Designing a minibinder against an Abi-like protein

A phenylalanine sat amid the nonpolar side chains of this helical site on an Abi-like protein, with a tryptophan earlier in the same stretch and a series of arginines farther along the chain. All structures and outcomes here were predicted by a model, not measured, and real binding may differ.

Target sequence: MDACHNDTVKALELYRWNLQLASAFQEVLSITEIVMRNAIDGALRTWNAHPDQQRRVIPHASQPPRANVLPPGPADWILGAASPLNSLMRSPRDTALRQAREARSRRPASHPRKAAPITHDDLLAQFTFGVFTKLLPTTDTTHRNYANRKLLWEQAVHHAFPHYTDDLDGEILADRVGRLHSLRNRVSHMEPLLSVNAVARHTDALKDVHPELTR

Starting binder, 64 residues: MDSERIREFSRFVKKYGSKLNKFELSREIRKLFTPSEVAKGIIFLVTNDFDDKDIEDFIKILSI

Computed backbone of the complex, before any changes:
């Protein structure tokens, strides 16, 4: 009786510890993502605003005003990107614009920007970790974006990562960021697994077939 | 971030990772490190020395 109760208490303590671990992972990974996003955005703003880039911004053939969207200034690279960034941003830009419009429509009445147009920062907030990983170099020389991602690193993105001075092609950084992206995806899936662990004292046989046991 | 605690975690895993089975390793880690320290320690190892397979194995071990 008391031994069974003590085992239950220990199982609940392990479950809580695992929930705290999952929470700690998400906190650290989210901070890392925010820092990386802001660093890349800053580097791209500076690069895109430079006169050399602004002379090469491709004019949109039809330029109807986008309803409730602030026209991009020189630094607003999401909607006003110079090549090669414009090519890389085609699909993520459209997705972010749709999502930012949906978010704008749901602003509560108390929102300080309830009626304000969508800005660069509103679009930036819609980007996921995966969007930024696709702006970094790739080692796959057959990838259709290999040359554009390499050029963008050389001209702009390396400024976001000043500690990577010996990573001339950006491949070490891109590998490490790719590993972090994989970890973030795995942590998102761990939350259901940690919930299963909450019943571990009654499902120990299921734990014995857990993937780490079958390695 | 406490860099000394993160280095202690890395040294512990490198020293005992091949000596302990995964349940023993997980148990000893839980005795010595907080959840925050383990999360930061794993992120440190991911960005420095471990391949993707090792990372997946660590995540699975610690999800028990």
């Amino acid at each position: 009786m008391d031994a069974c109760h003590n085992d239950t208490v220990k199982a609940l303590e392990l479950y809580r510890w695992n929930l705290q671990l999952a929470s700690a992972f998400q906190e650290v990974l989210s901070i890392t993502e925010i820092v990386m996003r802001n660093a890349i955005d800053g580097a791209l703003r500076t690069w895109n605003a430079h006169p050399d880039q602004q002379r090469r911004v491709i004019p949109h053939a039809s330029q109807p005003p986008r309803a409730n969207v602030l026209p991009p200034g020189p630094a607003d690279w999401i909607l006003g990107a110079a090549s090669p960034l414009n090519s890389l941003m085609r699909s993520p830009r459209d997705t972010a614009l749709r999502q930012a419009r949906e978010a704008r429509s749901r602003r509560p009445a108390s929102h300080p920007r309830k009626a304000a147009p969508i800005t660069h920062d509103d679009l930036l907030a819609q980007f996921t970790f995966g969007v930024f990983t696709k702006l970094l170099p790739t080692t796959d020389t057959t990838h259709r974006n290999y040359a554009n991602r390499k050029l963008l690193w050389e001209q702009a993105v390396h400024h976001a990562f000043p500690h990577y001075t010996d990573d001339l092609d950006g491949e070490i950084l891109a590998d490490r960021v790719g590993r972090l992206h994989s970890l973030r995806n795995r942590v998102s899936h761990m939350e259901p697994l940690l919930s299963v662990n909450a019943v571990a004292r009654h499902t120990d046989a299921l734990k014995d077939v857990h993937p780490e046991l079958t390695r | 971030m406490d860099s000394e605690r993160i280095r202690e975690f890395s040294r512990f895993v490198k020293k005992y990772g091949s000596k302990l089975n995964k349940f023993e390793l997980s148990r000893e880690i839980r005795k010595l490190f907080t959840p925050s320290e383990v999360a930061k320690g794993i992120i440190f190892l991911v960005t420095n020395d471990f391949d993707d397979k090792d990372i997946e194995d660590f995540i699975k071990i610690l999800s028990i």

At the start, the binder's third helix laid P35, V38, A39, K40, I42 and I43 along the target from W17 to L29, a stretch including that phenylalanine, F25. The end of this binder helix, the next loop and the fourth helix met target R176, R179 and R186. Each candidate was made by editing the best binder so far, called the reference.

1. K to A at position 40, with I to L at position 42, underperformed the reference in silico. Binder K40 had rested on target V28, and I42 on target F25, but the candidate could not be placed reliably. Shortening one side chain or reshaping the other may have spoiled that fit. Both edits were dropped.

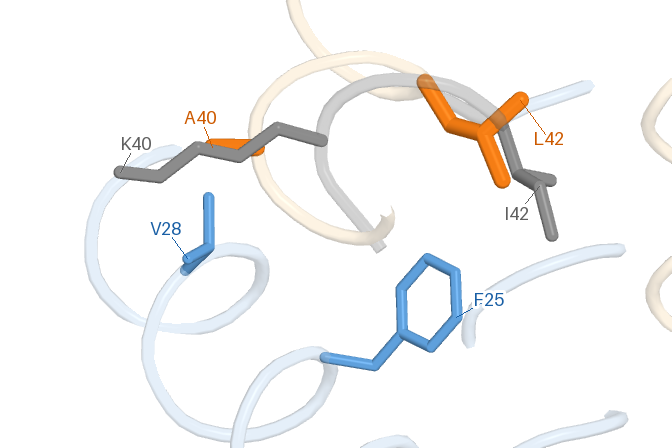
K to A at 40 and I to L at 42 near target F25 and V28, with old side chains gray, new ones orange and target residues blue. Each close-up shows one of several predicted models, with close polar atoms joined by dashes; only those that persist from model to model count as bonds in the text.

2. D to G at position 49 and I to L at position 59 outperformed the reference in silico, and both were kept. In the fourth helix, binder L59 exchanged target L183 for F25 while retaining R186. The binder shifted, bringing its D52 against target R179, and loop position 49 stayed peripheral. Leucine against an aromatic ring or a more flexible loop could each have helped.

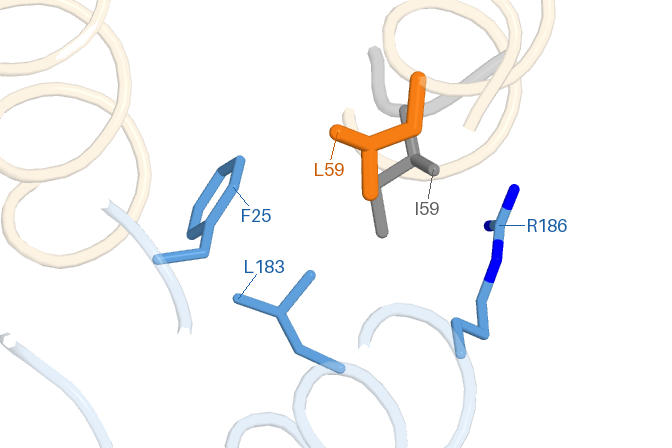
I to L at 59 near target F25, L183 and R186, with the old binder laid onto the new pose.

3. A to E at position 39, with F to Y at position 44, underperformed by a wide margin in silico and was discarded. Binder A39 had nestled against target A24 and F25, whereas F44 had no lasting contact. No dependable complex emerged, plausibly because a long, charged glutamate did not suit alanine's nonpolar niche.

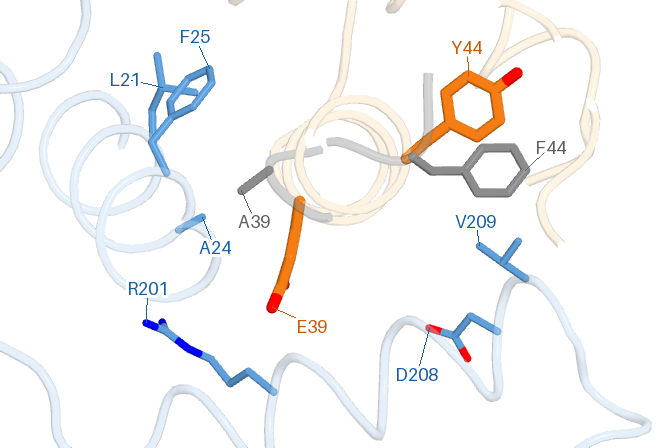
A to E at 39 and F to Y at 44, with target residues including L21, A24 and F25.

4. F to L at position 44 and K to R at position 60 roughly matched the reference in silico and were not adopted. Neither new side chain engaged the target steadily. The binder moved, and target R179 lost its backbone hydrogen bond from binder F50 and its packing with D52, at no evident net cost.

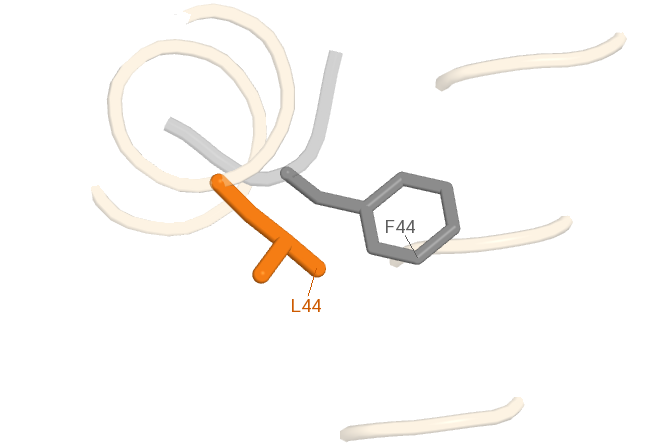
F to L at 44, with the old binder laid onto the new pose and no target residue near enough to draw.

5. With I to V at position 43 and N to T at position 48, the candidate outperformed the reference in silico and replaced it. The smaller valine still met target F25, V28 and L29, while position 48 still only grazed target R176. Binder T47 lost its backbone hydrogen bond to that arginine. Valine may have fitted more comfortably, but the contacts did not explain the gain.

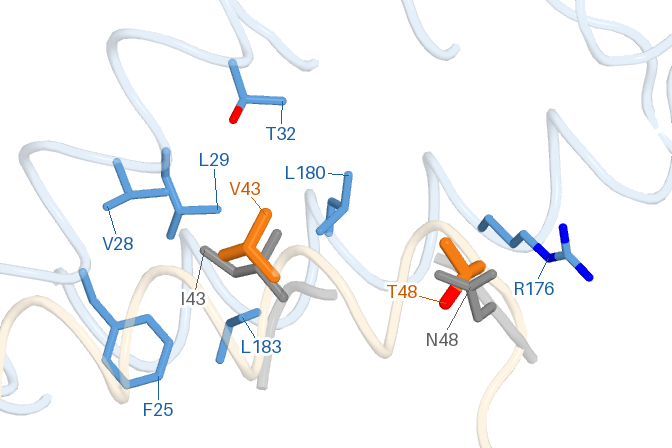
I to V at 43 and N to T at 48, with target residues including F25, V28, L29 and R176.

6. P to F at position 35, with A to E at position 39, greatly underperformed in silico, so the reference stood. Binder P35 had lain against target W17, Q20 and L21, and A39 against target A24 and F25. Once again a candidate carrying E39 had no convincing placement, which strengthened the suspicion against glutamate, although the bulky phenylalanine could have contributed.

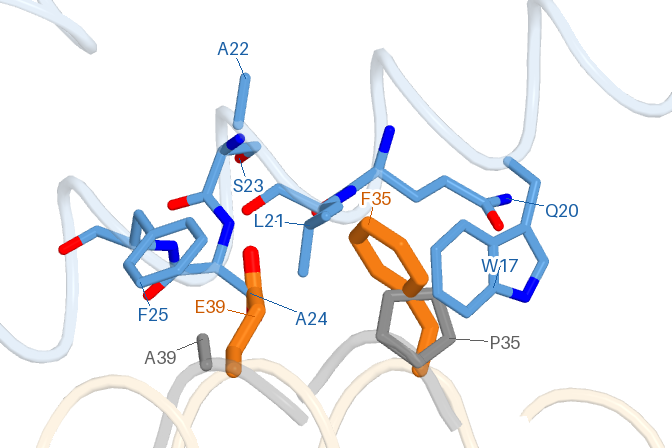
P to F at 35 and A to E at 39, laid onto the earlier pose near target W17, Q20, L21, A24 and F25.

7. R to K at position 30, F to V at position 50 and D to P at position 51 together outperformed the reference in silico and were carried forward. In the second helix, binder K30 retained target W17 but released L14. Binder V50 preserved the hydrogen bond to target R179, which used the backbone and needed no aromatic ring. Binder T47 regained its bond to target R176, while V43, D52 and I64 stopped packing against target F25, R179 and L21, respectively. Proline may have steadied the loop, though its effect was not isolated.

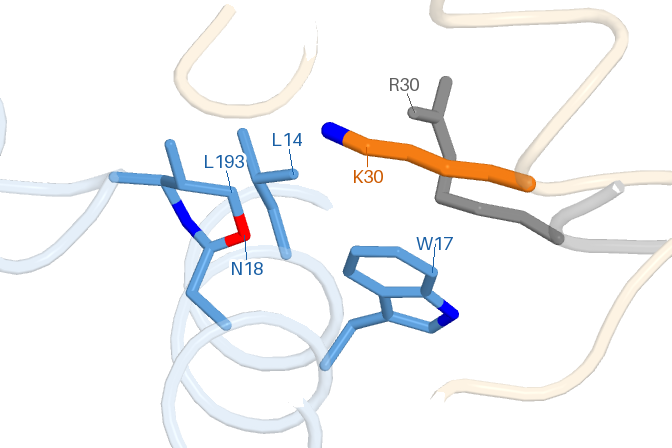
R to K at 30 near target L14, W17, N18 and L193.

8. E to L at position 56 and S to M at position 63 came out about level in silico, leaving the reference in place. Binder L56 leaned on target R186, which glutamate had only brushed. In the tail, M63 newly reached target L194, and binder V43 recovered target F25. Extra nonpolar contact thus brought no clear predicted benefit.

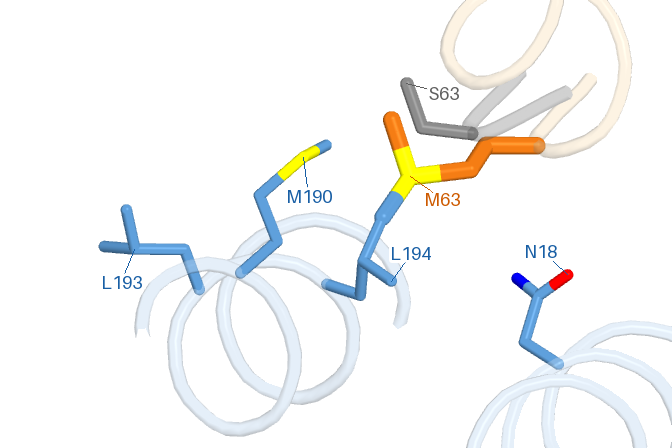
S to M at 63 near target N18, M190, L193 and L194.

9. S to A at position 63, with I to G at position 64, made little difference in silico and was set aside. As the binder shifted, its A63 skimmed target L14, N18 and L194, while position 64 lost its faint touch on target L14. The tail's side chains seemed to contribute little in this reference.

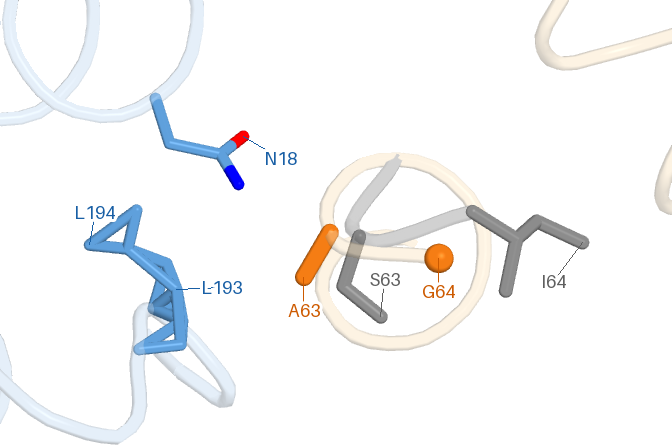
S to A at 63 and I to G at 64 near target N18, L193 and L194, with the old binder laid onto the new pose.

10. F to L at position 58 and K to E at position 60 outperformed in silico, giving a new reference. Position 58 had no steady target contact before or after, and E60 only edged up to target R186. Elsewhere, binder L59 gained target L183, and I64 settled against target L21 and F25. The edits may have helped indirectly by reseating the fourth helix and tail, or glutamate may have suited the nearby positive charge.

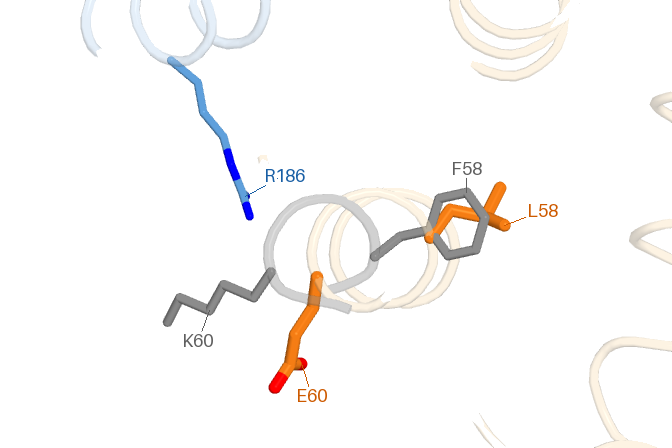
F to L at 58 and K to E at 60, with target R186.

11. V to W at position 46, with D to E at position 52, underperformed heavily in silico and was rejected. Binder V46 had fitted against target R179 and L180. Tryptophan hydrogen-bonded to R179 and traded L180 for L183. Meanwhile, position 52 lost its salt bridge to target R179, and the packing just gained by binder L59 and I64 vanished, although E56 gained target R186. The large ring may have crowded out its neighbours.

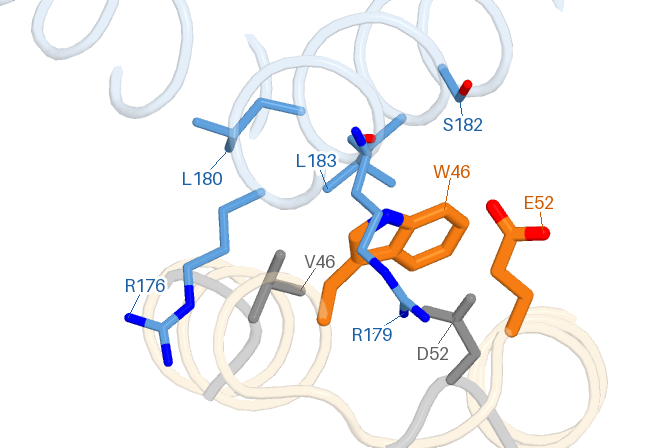
V to W at 46 and D to E at 52, with target residues including R179, L180 and L183.

12. D to E at position 52 and E to I at position 56 performed much like the reference in silico and were not retained. Here binder E52 maintained the salt bridge to target R179, and position 56 remained at the fringe of target R186. Glutamate could evidently serve at 52, pointing to tryptophan as the likelier problem in the previous candidate.

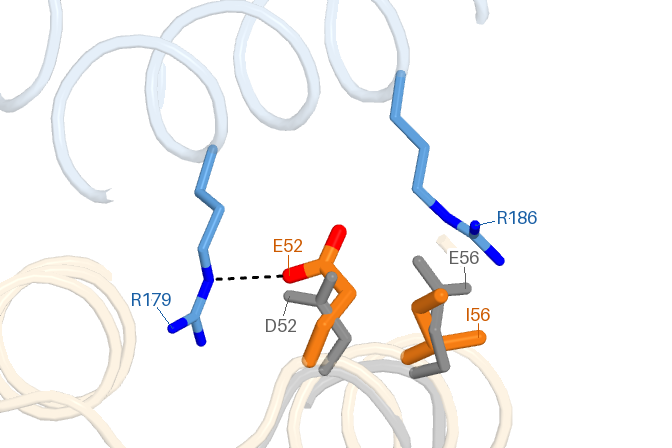
D to E at 52 and E to I at 56 near target R179 and R186.

13. A to G at position 39, with V to I at position 43, underperformed sharply in silico, and neither edit survived. Without its methyl group, position 39 lost its packing against target A24 and F25, merely brushing L21 and F25. Isoleucine touched the same residues as valine. Glycine may have left a gap and loosened the helix, but undoing the earlier edit at 43 could also have mattered.

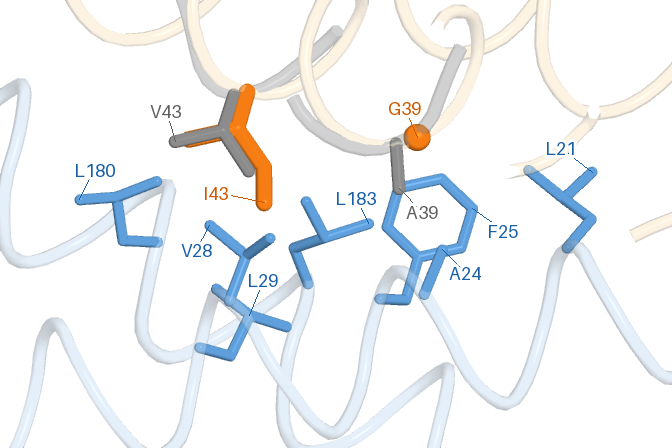
A to G at 39 and V to I at 43, with target residues including A24, F25, V28 and L29.

14. The candidate with P to F at position 35 and I to M at position 42 underperformed in silico and was dropped. Binder F35 still met target W17, Q20 and L21, and M42 still met target F25. The distant backbone hydrogen bond from binder I64 to target R186 disappeared, perhaps because the new side chains subtly altered the fit.

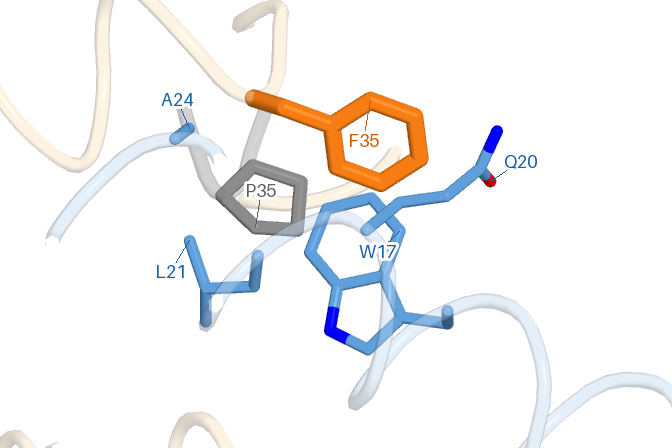
P to F at 35 near target W17, Q20, L21 and A24.

15. P to G at position 51 and E to A at position 56 underperformed in silico, so the reference remained. Before and after, these positions only glanced off target R179 and R186, respectively, so contacts offered no explanation. One possibility was that replacing rigid proline with flexible glycine unsettled the loop.

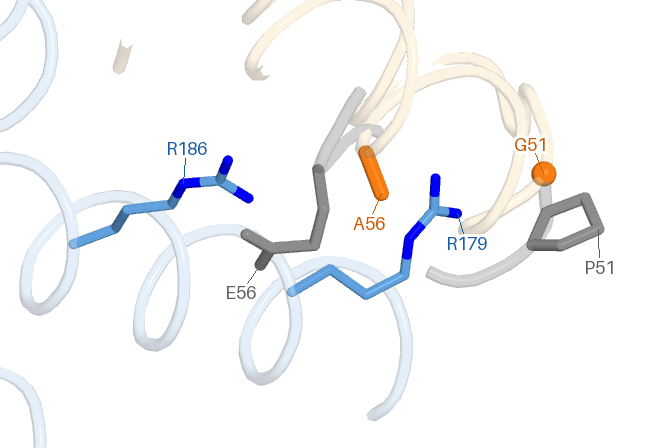
P to G at 51 and E to A at 56 near target R179 and R186.

16. I to M at position 42, with E to Q at position 56, was about even with the reference in silico and was not taken up. Binder M42 kept target F25, and Q56 turned a light touch on target R186 into a hydrogen bond. Methionine's apparent tolerance suggested that phenylalanine at 35 had hurt candidate 14, unless the new bond masked a cost here.

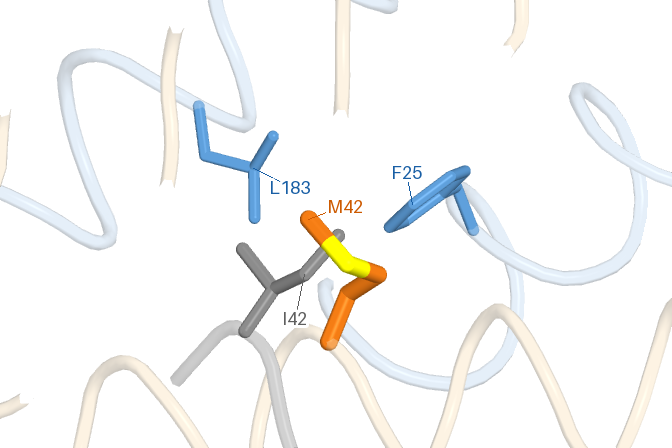
I to M at 42 near target F25 and L183.

Candidate 10 was the best overall, far outperforming the start in silico with a confidently predicted interface. Its accumulated edits gave it K30, V43, T48, G49, V50, P51, L58, L59 and E60.

Final binder: MDSERIREFSRFVKKYGSKLNKFELSREIKKLFTPSEVAKGIVFLVTTGVPDKDIEDLLEILSI

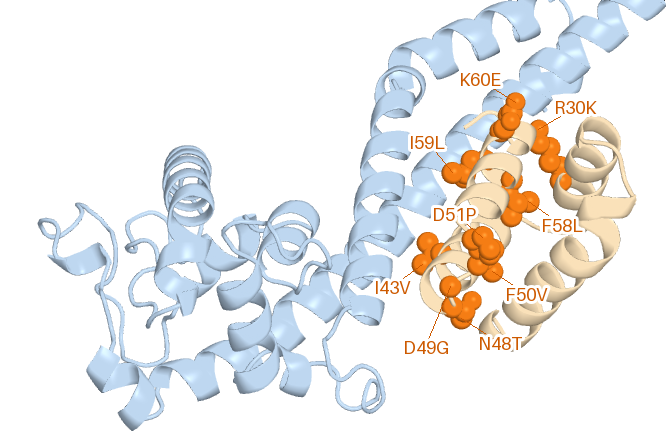
The final complex, with the target pale blue, the binder pale orange and side chains that differ from the start as orange spheres.

For this target, the predictions favored compact nonpolar side chains along the binder's third helix: P35 and V38 against target W17 and L21, A39 against target A24 and F25, and I42 and V43 around target F25. Binder K30 and K40 flanked these on target W17 and V28, while aliphatic L59, L62 and I64 extended the packing across target L183, L21 and F25.

Along the target's arginines, the predictions favored modest side chains at binder 46 and 47, an acidic residue at 52 for R179, and backbone hydrogen bonds from binder 47, 50 and 64 to R176, R179 and R186. Binder positions 56 and 63 accepted several side chains without clear gain. The choices to avoid, all inferred from paired edits, were glutamate or glycine at 39, large aromatics at 35 and 46, the combination of alanine at 40 with leucine at 42, and possibly glycine at 51.